The target is a transcription factor zinc-finger domain-containing protein, or possibly one domain of it: MAELVEDYFADGWRERPLACPCGWEGDSRGMAMELHDAVTDYACPTCGNLLLIVSHPDLAQVRQAAAAGNAEAAGQLAIIEEALARFPPAD

The starting binder is a nanobody of 124 residues: QVQLVESGGGLVQTGDSLRLSCAASGRTYSVDALGWFRQAPGKERELVAAIFTNDGSTYYADFAKGRFTISRDNAKNMLYLRMSSLKPEDTAVYYCAALVLLYNNGTVRLIPYWGQGTQVTVSS

Co-folded model of the target and the binder:
Amino acid sequence: MAELVEDYFADGWRERPLACPCGWEGDSRGMAMELHDAVTDYACPTCGNLLLIVSHPDLAQVRQAAAAGNAEAAGQLAIIEEALARFPPAD
Amino acid sequence: QVQLVESGGGLVQTGDSLRLSCAASGRTYSVDALGWFRQAPGKERELVAAIFTNDGSTYYADFAKGRFTISRDNAKNMLYLRMSSLKPEDTAVYYCAALVLLYNNGTVRLIPYWGQGTQVTVSS
Repeated sequence: MAELVEDYFADGWRERPLACPCGWEGDSRGMAMELHDAVTDYACPTCGNLLLIVSHPDLAQVRQAAAAGNAEAAGQLAIIEEALARFPPAD
Repeated sequence: QVQLVESGGGLVQTGDSLRLSCAASGRTYSVDALGWFRQAPGKERELVAAIFTNDGSTYYADFAKGRFTISRDNAKNMLYLRMSSLKPEDTAVYYCAALVLLYNNGTVRLIPYWGQGTQVTVSS
């Protein structure tokens, strides 16, 4: 079974019911999460089969989602901009 | 991985105060900000407040200013949200969040960790 790939601000992925061939059922909130630089992997908590990959937003994507009225993105954008102003990245 | 567990939600009356707690544990990326978001039924998650780990400075959404206080106990790895003058409009699931900013090749990515949420219900 091919894993699902979602952008972070795509609608409904958190609540989407998922099923593993091993028999586990649930949604991403019950899954084993592994963080990488560009994505978060969500695996079956029973057998470790990879079921969902969610791409982390970059700043342009956060700005686009906030401009489109996404309240979570607006909040994230405020935090990102404050962090960049106060704590600019080291080279 | 970072694990976040919220507590302290419940049913309260308009005008009451309530303190939410979030226990943070885990080991991976350095966290840039800790915060609270909330989600009312049928709405998207919205920022309530955040605290930056570098200097302890805070950020509040407009609706939270003057009524809510975010604070952190680094020794206990605890994040708090003290809410006062609660209104029915504050009814929501409150999520603790840990936010990691990753800098790659001039690009900034946000990695949000979420807890499971705690329900706050404010009756009239």

The site includes a helical stretch of the target from Ala71 to Arg86, the loop beyond it, and patches around Leu35 and His56. The binder meets it with its CDR loops and part of its framework. Numbering is sequential along each chain, not by an antibody scheme. All structures and outcomes here come from computation, and none from an experiment.

Begin with the substitutions F52Y and L101G. The binder's Phe52, in CDR2, lies against target Ile79, Glu82, Ala83 and Phe87, while Leu101, in CDR3, only grazes target Ile80 and Ala83. True or false: this pair changes binding very little? False; predicted binding deteriorates. Tyr52 keeps the old contacts and adds a hydrogen bond to the target's Ile79 backbone, but Gly101 has no lasting contact. Glycine may loosen CDR3, though either substitution could be responsible.

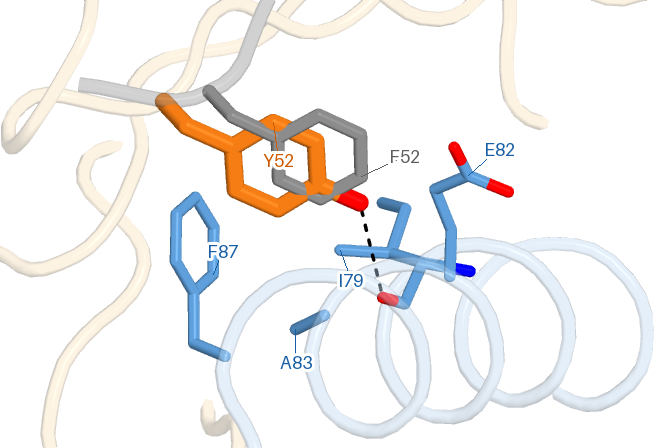
F52Y beside target Ile79, Glu82, Ala83 and Phe87, with the old side chain in gray, the new in orange and target residues in blue. Only one of the repeated predictions is pictured each time, with dashes for its possible hydrogen bonds; some don't hold up in repeat predictions, and the text doesn't count them.

Next come L99V and L101E, both in CDR3. The binder's Leu99 rests on target Ile79, and Leu101 skims Ile80 and Ala83. Should this mutant go into an affinity-maturation round? No; it is predicted to undermine binding. Neither new residue holds a contact, and the binder shifts position. Valine is probably too short to reach, and a charged glutamate seems ill suited to this nonpolar face.

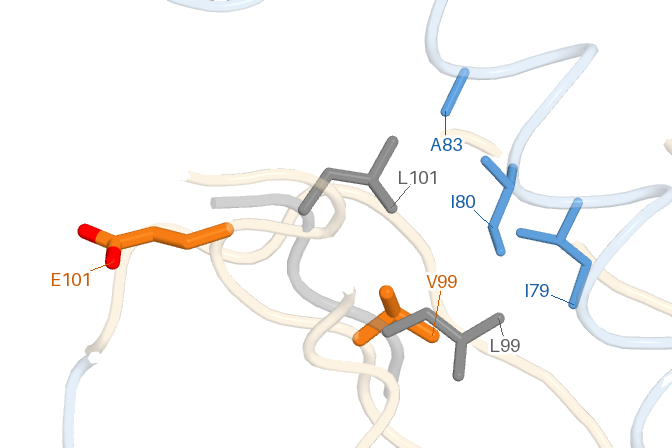
L99V and L101E with target Ile79, Ile80 and Ala83.

The binder's Asp55 touches target Phe87, and its Thr107 touches target Asp58. Do D55Y and T107M improve binding? No, they make predicted binding worse. Tyr55 reaches target Arg86 as well as Phe87, but Met107 only brushes the target, and the hydrogen bond from binder Ser57 to Arg86 disappears. Removing a negative charge near that arginine may outweigh the added contact.

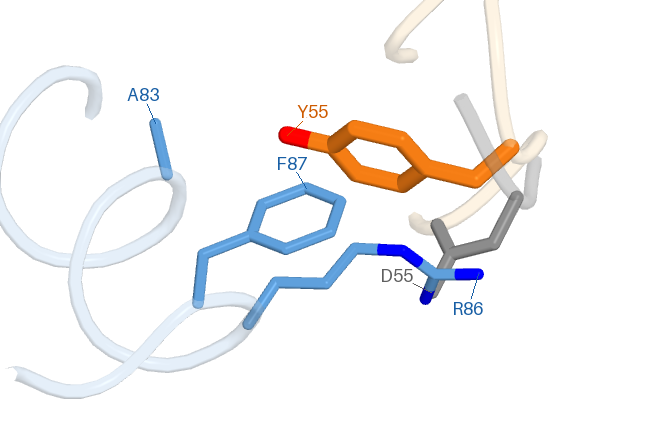
D55Y with target Ala83, Arg86 and Phe87.

Consider N54R with V108L. The binder's Asn54 meets target Phe87, and Val108 forms a backbone-to-backbone hydrogen bond with target Leu59. Would this mutant bind any differently from the best design so far? No, essentially no differently in the prediction. Both interactions survive, and the longer Leu108 also reaches target Leu84, without evident benefit here.

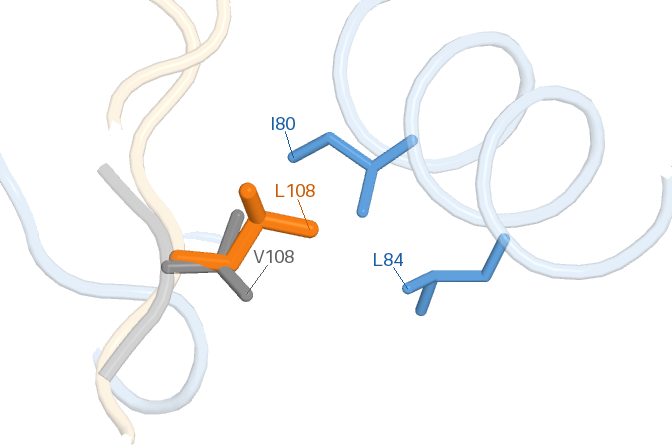
V108L with target Ile80 and Leu84.

Y103R and Y113Q each remove a ring from CDR3. Tyr103 sits against target Leu84 and Pro89, and Tyr113 against target Met33 and Leu35. Is this a neutral change? Yes, it is computed to be neutral. Arg103 keeps Pro89 and hydrogen-bonds to the target's Phe87 backbone, while Gln113 keeps Leu35. Neither ring appears essential.

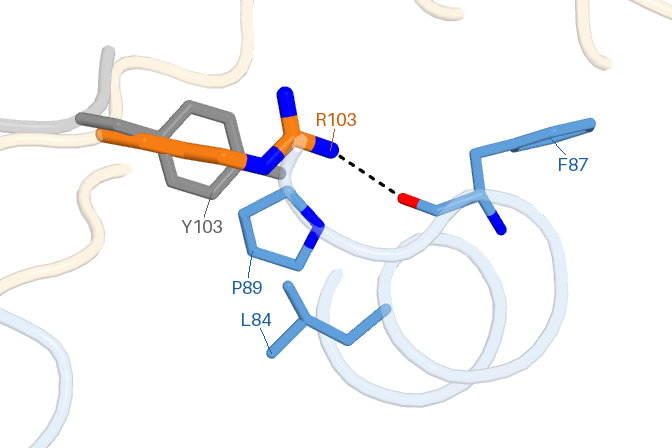
Y103R with target Leu84, Phe87 and Pro89.

Now take F52K and N104K. The binder's Phe52 covers target Ile79, Glu82, Ala83 and Phe87, while Asn104 has no stable partner. True or false: this mutant no longer binds as well as the best design so far? True, it is expected to bind less well. Lys52 forms a salt bridge with target Glu82, and Lys104 with target Asp37. However, the ring's nonpolar contacts vanish, along with neighboring CDR2 contacts to target Arg86 and Phe87. Exposed salt bridges probably cannot repay that loss.

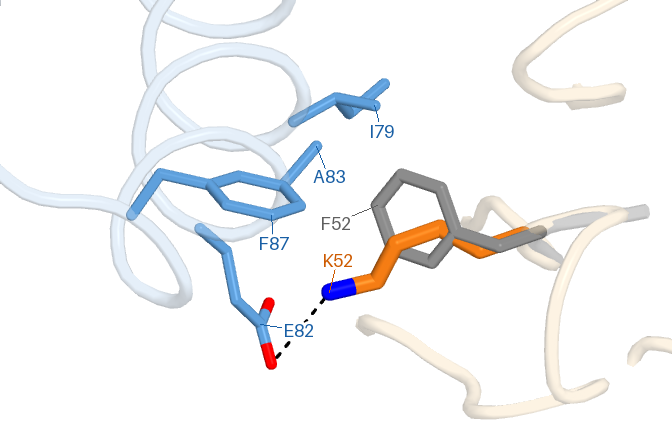
F52K with target Ile79, Glu82, Ala83 and Phe87.

L101T replaces the leucine that grazes target Ile80 and Ala83, and P112E replaces a proline resting on target Tyr8. True or false: the pair changes binding very little? False; modelled binding deteriorates. Thr101 has no steady partner. Glu112 hydrogen-bonds to target Tyr8 and Gln76, but sits close to target Glu72. Repulsion between the glutamates, lost nonpolar bulk at binder position 101, or both could explain the result.

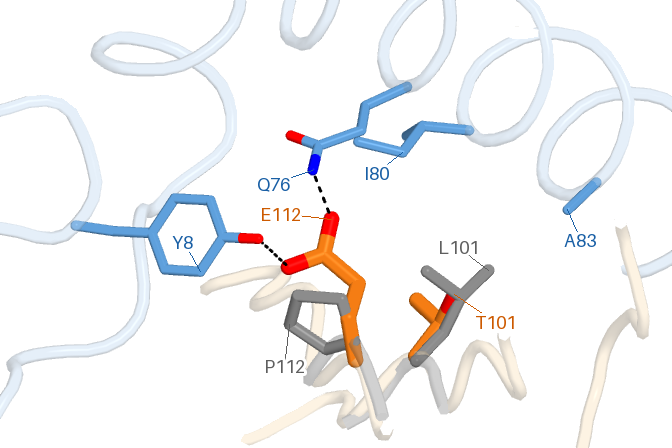
P112E and L101T with target Tyr8, Gln76, Ile80 and Ala83.

The binder's Asp32, in CDR1, has no steady contact, while its Tyr113 lies on target Met33 and Leu35. Should D32N and Y113V go into an affinity-maturation round? Yes; they are predicted to boost binding, and this mutant becomes the best design so far. Asn32 still has no partner and Val113 hardly reaches Leu35, though binder Phe37 now meets target Gln76. The contacts do not explain the gain. Shedding a negative charge might help against this acidic target.

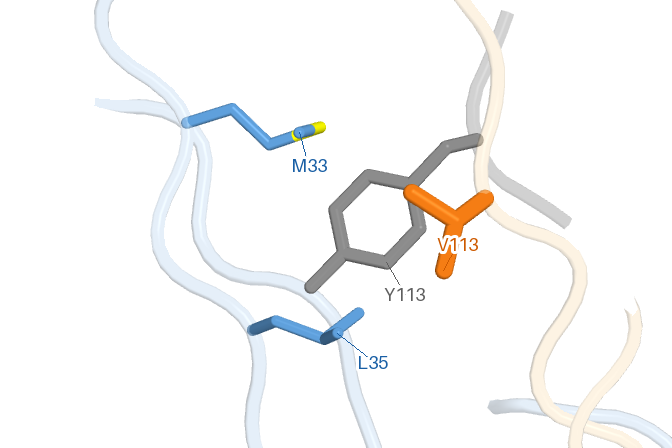
Y113V with target Met33 and Leu35.

On that new background come Y103R and R109K. The binder's Tyr103 contacts target Leu84 and Pro89, while Arg109 lies against target Ala38 and His56 and hydrogen-bonds to the His56 backbone. Does the pair improve binding? No, it makes predicted binding worse. Arg103 retains only Pro89, and Lys109 makes just glancing contacts. Since Y103R appeared in a neutral mutant, suspicion falls on the lysine, which keeps arginine's charge but lacks its broad, hydrogen-bonding head.

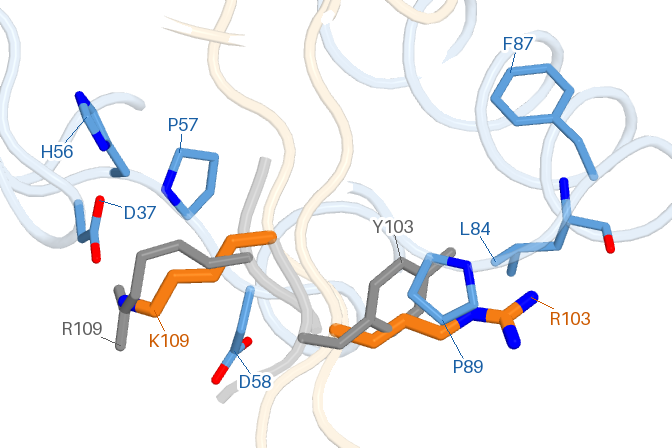
R109K and Y103R with target Asp37, His56, Pro57, Asp58, Leu84, Phe87 and Pro89.

V108L is also paired with P112T. The binder's Val108 bonds through its backbone to target Leu59, and Pro112 rests on target Tyr8. Would this mutant bind any differently from the best design so far? Yes, more strongly by prediction, so both substitutions are carried forward. Leu108 keeps the backbone bond and nestles among target Leu59, Leu84 and Pro89. Thr112 hydrogen-bonds to target Gln76 without bringing a charge near Glu72. The earlier neutral mutant containing V108L hints that threonine matters, but the backgrounds differ, so the credit stays shared.

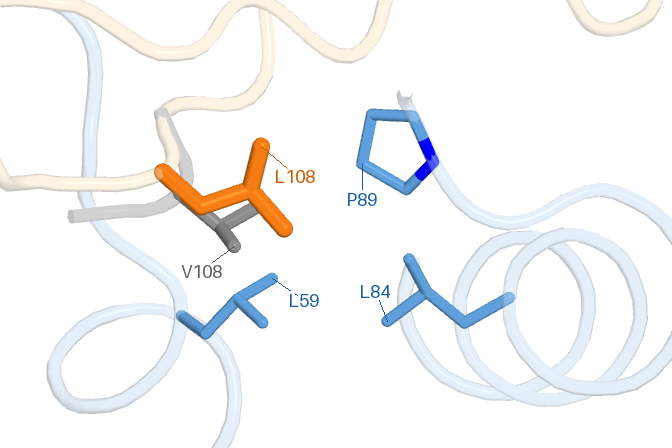
V108L with target Leu59, Leu84 and Pro89.

The binder's Tyr29 now touches target Leu35 and hydrogen-bonds to Asp37, and its Asn54 touches target Phe87. Is Y29F with N54R a neutral change? Yes, neutral in the model. Phe29 gives up the hydrogen bonding but lies against target Leu35 and His36, and Arg54 still meets Phe87. The tyrosine's hydroxyl seems dispensable.

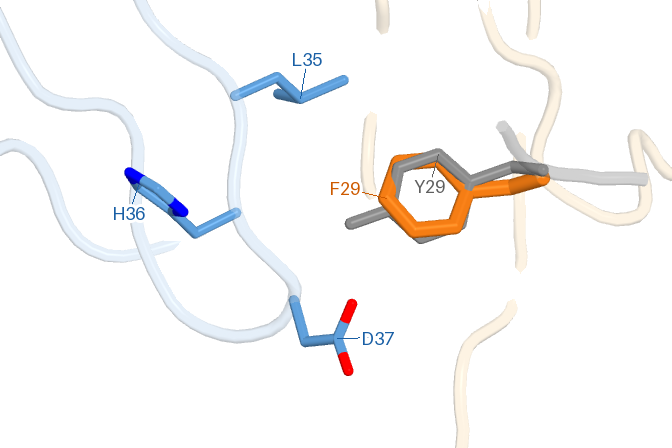
Y29F with target Leu35, His36 and Asp37.

Y29N removes the ring that meets target Leu35 and Asp37, and Y59L replaces a CDR2 tyrosine resting on target Ala78. True or false: this mutant no longer binds as well as the best design so far? False; it is predicted to bind about as well. Asn29 loses touch with the target, while the binder's Leu59 contacts target Ala78 and Ile79. Either position 29 contributes little, or the leucine compensates.

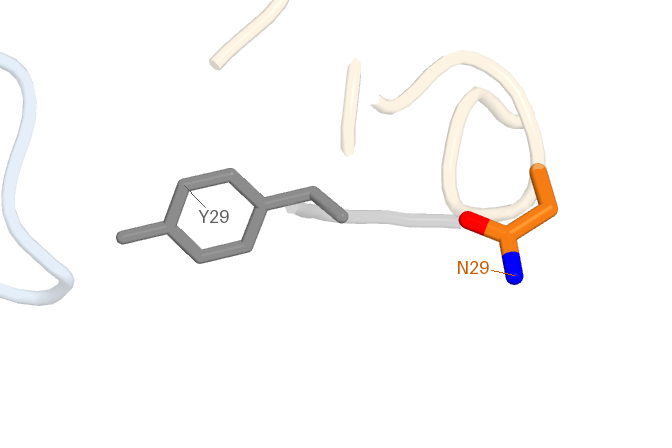
Y29N, with the old binder laid onto the new pose and no target residue close enough to draw.

Turn to S57R and L110I. The binder's Ser57 hydrogen-bonds to target Arg86. Its Leu110 sits among target Val62, Gln76 and Ile80, with a backbone bond to Pro57. True or false: the pair changes binding very little? True, according to the prediction. Arg57 touches Arg86 despite their like charges. Ile110 keeps the backbone bond and contacts target Asp58, Leu59, Val62 and Ile80, so a similarly sized aliphatic side chain apparently fits.

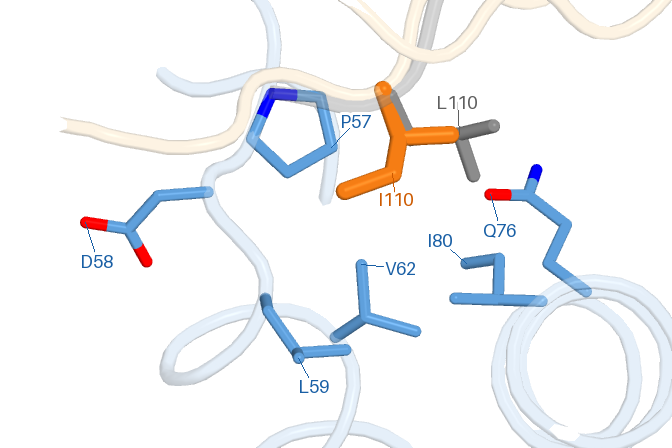
L110I with target Pro57, Asp58, Leu59, Val62, Gln76 and Ile80.

In the best design so far, Leu101 contacts target Ile80 and Leu84. Leu108 contacts target Leu59, Leu84 and Pro89, with its backbone bond to Leu59. Should L101F and L108I go into an affinity-maturation round? Yes; they are expected to boost binding, and both are kept. Phe101 lies on target Ile80 and Ala83, while Ile108 retains the backbone bond and Leu84. The ring may cover the nonpolar helix face better, and isoleucine may favor an extended backbone, but their effects cannot be separated.

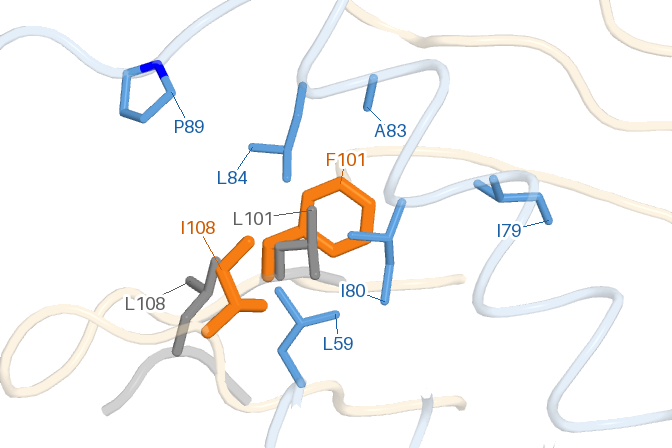
L108I and L101F with target Leu59, Ile79, Ile80, Ala83, Leu84 and Pro89.

The binder's Leu110 bonds to the backbone of target Pro57 and lies against Gln76 and Ile80, while its Ile111 meets target Leu35 and His56. Do L110R and I111Y improve binding? No, they make predicted binding far worse. The complex has no reliable modelled arrangement, so new contacts cannot be described. A charge in a largely nonpolar pocket, with a bulkier neighbor, plausibly disrupts the fit.

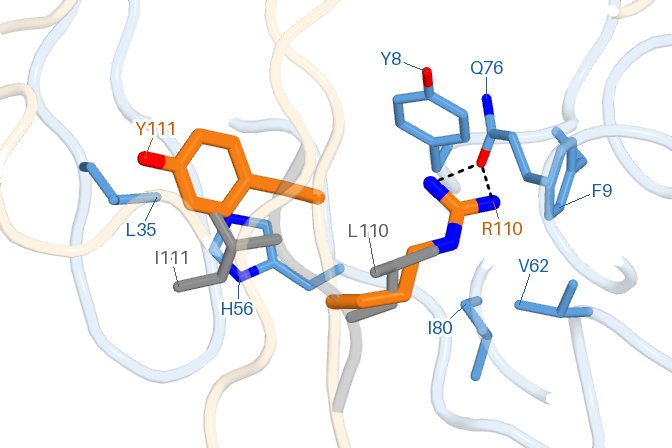
L110R and I111Y with target Tyr8, Phe9, Leu35, His56, Val62, Gln76 and Ile80.

Y29F is also combined with L110Y. The binder's Tyr29 engages target Leu35 and Asp37, and Leu110 engages target Pro57, Gln76 and Ile80. Would this mutant bind any differently from the best design so far? Yes, far more weakly by prediction. Phe29 keeps Leu35. Tyr110 keeps its backbone bond and meets target Asp58, Leu59 and Ile80, but binder Ile108 loses both its bond to Leu59 and its contact with Leu84. As Y29F was tolerated before, the likelier cause is an oversized ring at 110 displacing the loop.

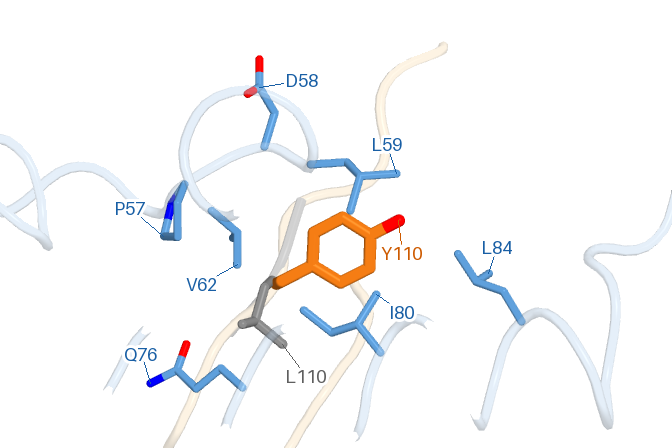
L110Y with target Pro57, Asp58, Leu59, Val62, Gln76, Ile80 and Leu84.

The best design overall carries D32N, L101F, V108I, P112T and Y113V. It has a confidently modelled interface and is predicted to bind far better than the starting nanobody: QVQLVESGGGLVQTGDSLRLSCAASGRTYSVNALGWFRQAPGKERELVAAIFTNDGSTYYADFAKGRFTISRDNAKNMLYLRMSSLKPEDTAVYYCAALVFLYNNGTIRLITVWGQGTQVTVSS

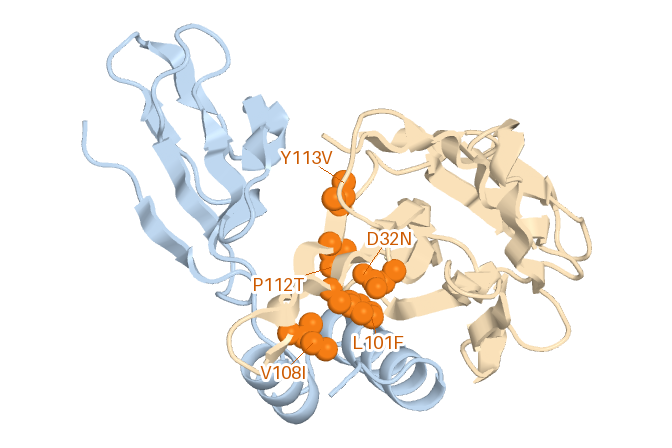
The whole final complex, with the target in pale blue, the binder in pale orange and side chains that differ from the start as orange spheres.

The predictions favor a binder that covers the target's nonpolar surface around Ile79, Ile80, Ala83 and Leu84, using Phe52, Leu99 and a large hydrophobic residue such as phenylalanine at 101. They also favor a CDR3 whose backbone pairs with target Leu59 and Pro57 through positions 108 and 110. That segment does best with isoleucine or leucine at both positions, arginine at 109 and Ile111 left in place. An uncharged threonine at 112 suits target Gln76. Binder positions 29, 54, 103 and 113 appear more forgiving.

Because the substitutions come in pairs, the cautions are inferences too. The predictions argue against small or polar residues at binder position 101, shortening Leu99, lysine at 52 or 109, an acid at 112 near target Glu72, and above all bulk or charge at 110. On this target, a new hydrogen bond or salt bridge seems a poor trade for a well-fitted nonpolar contact.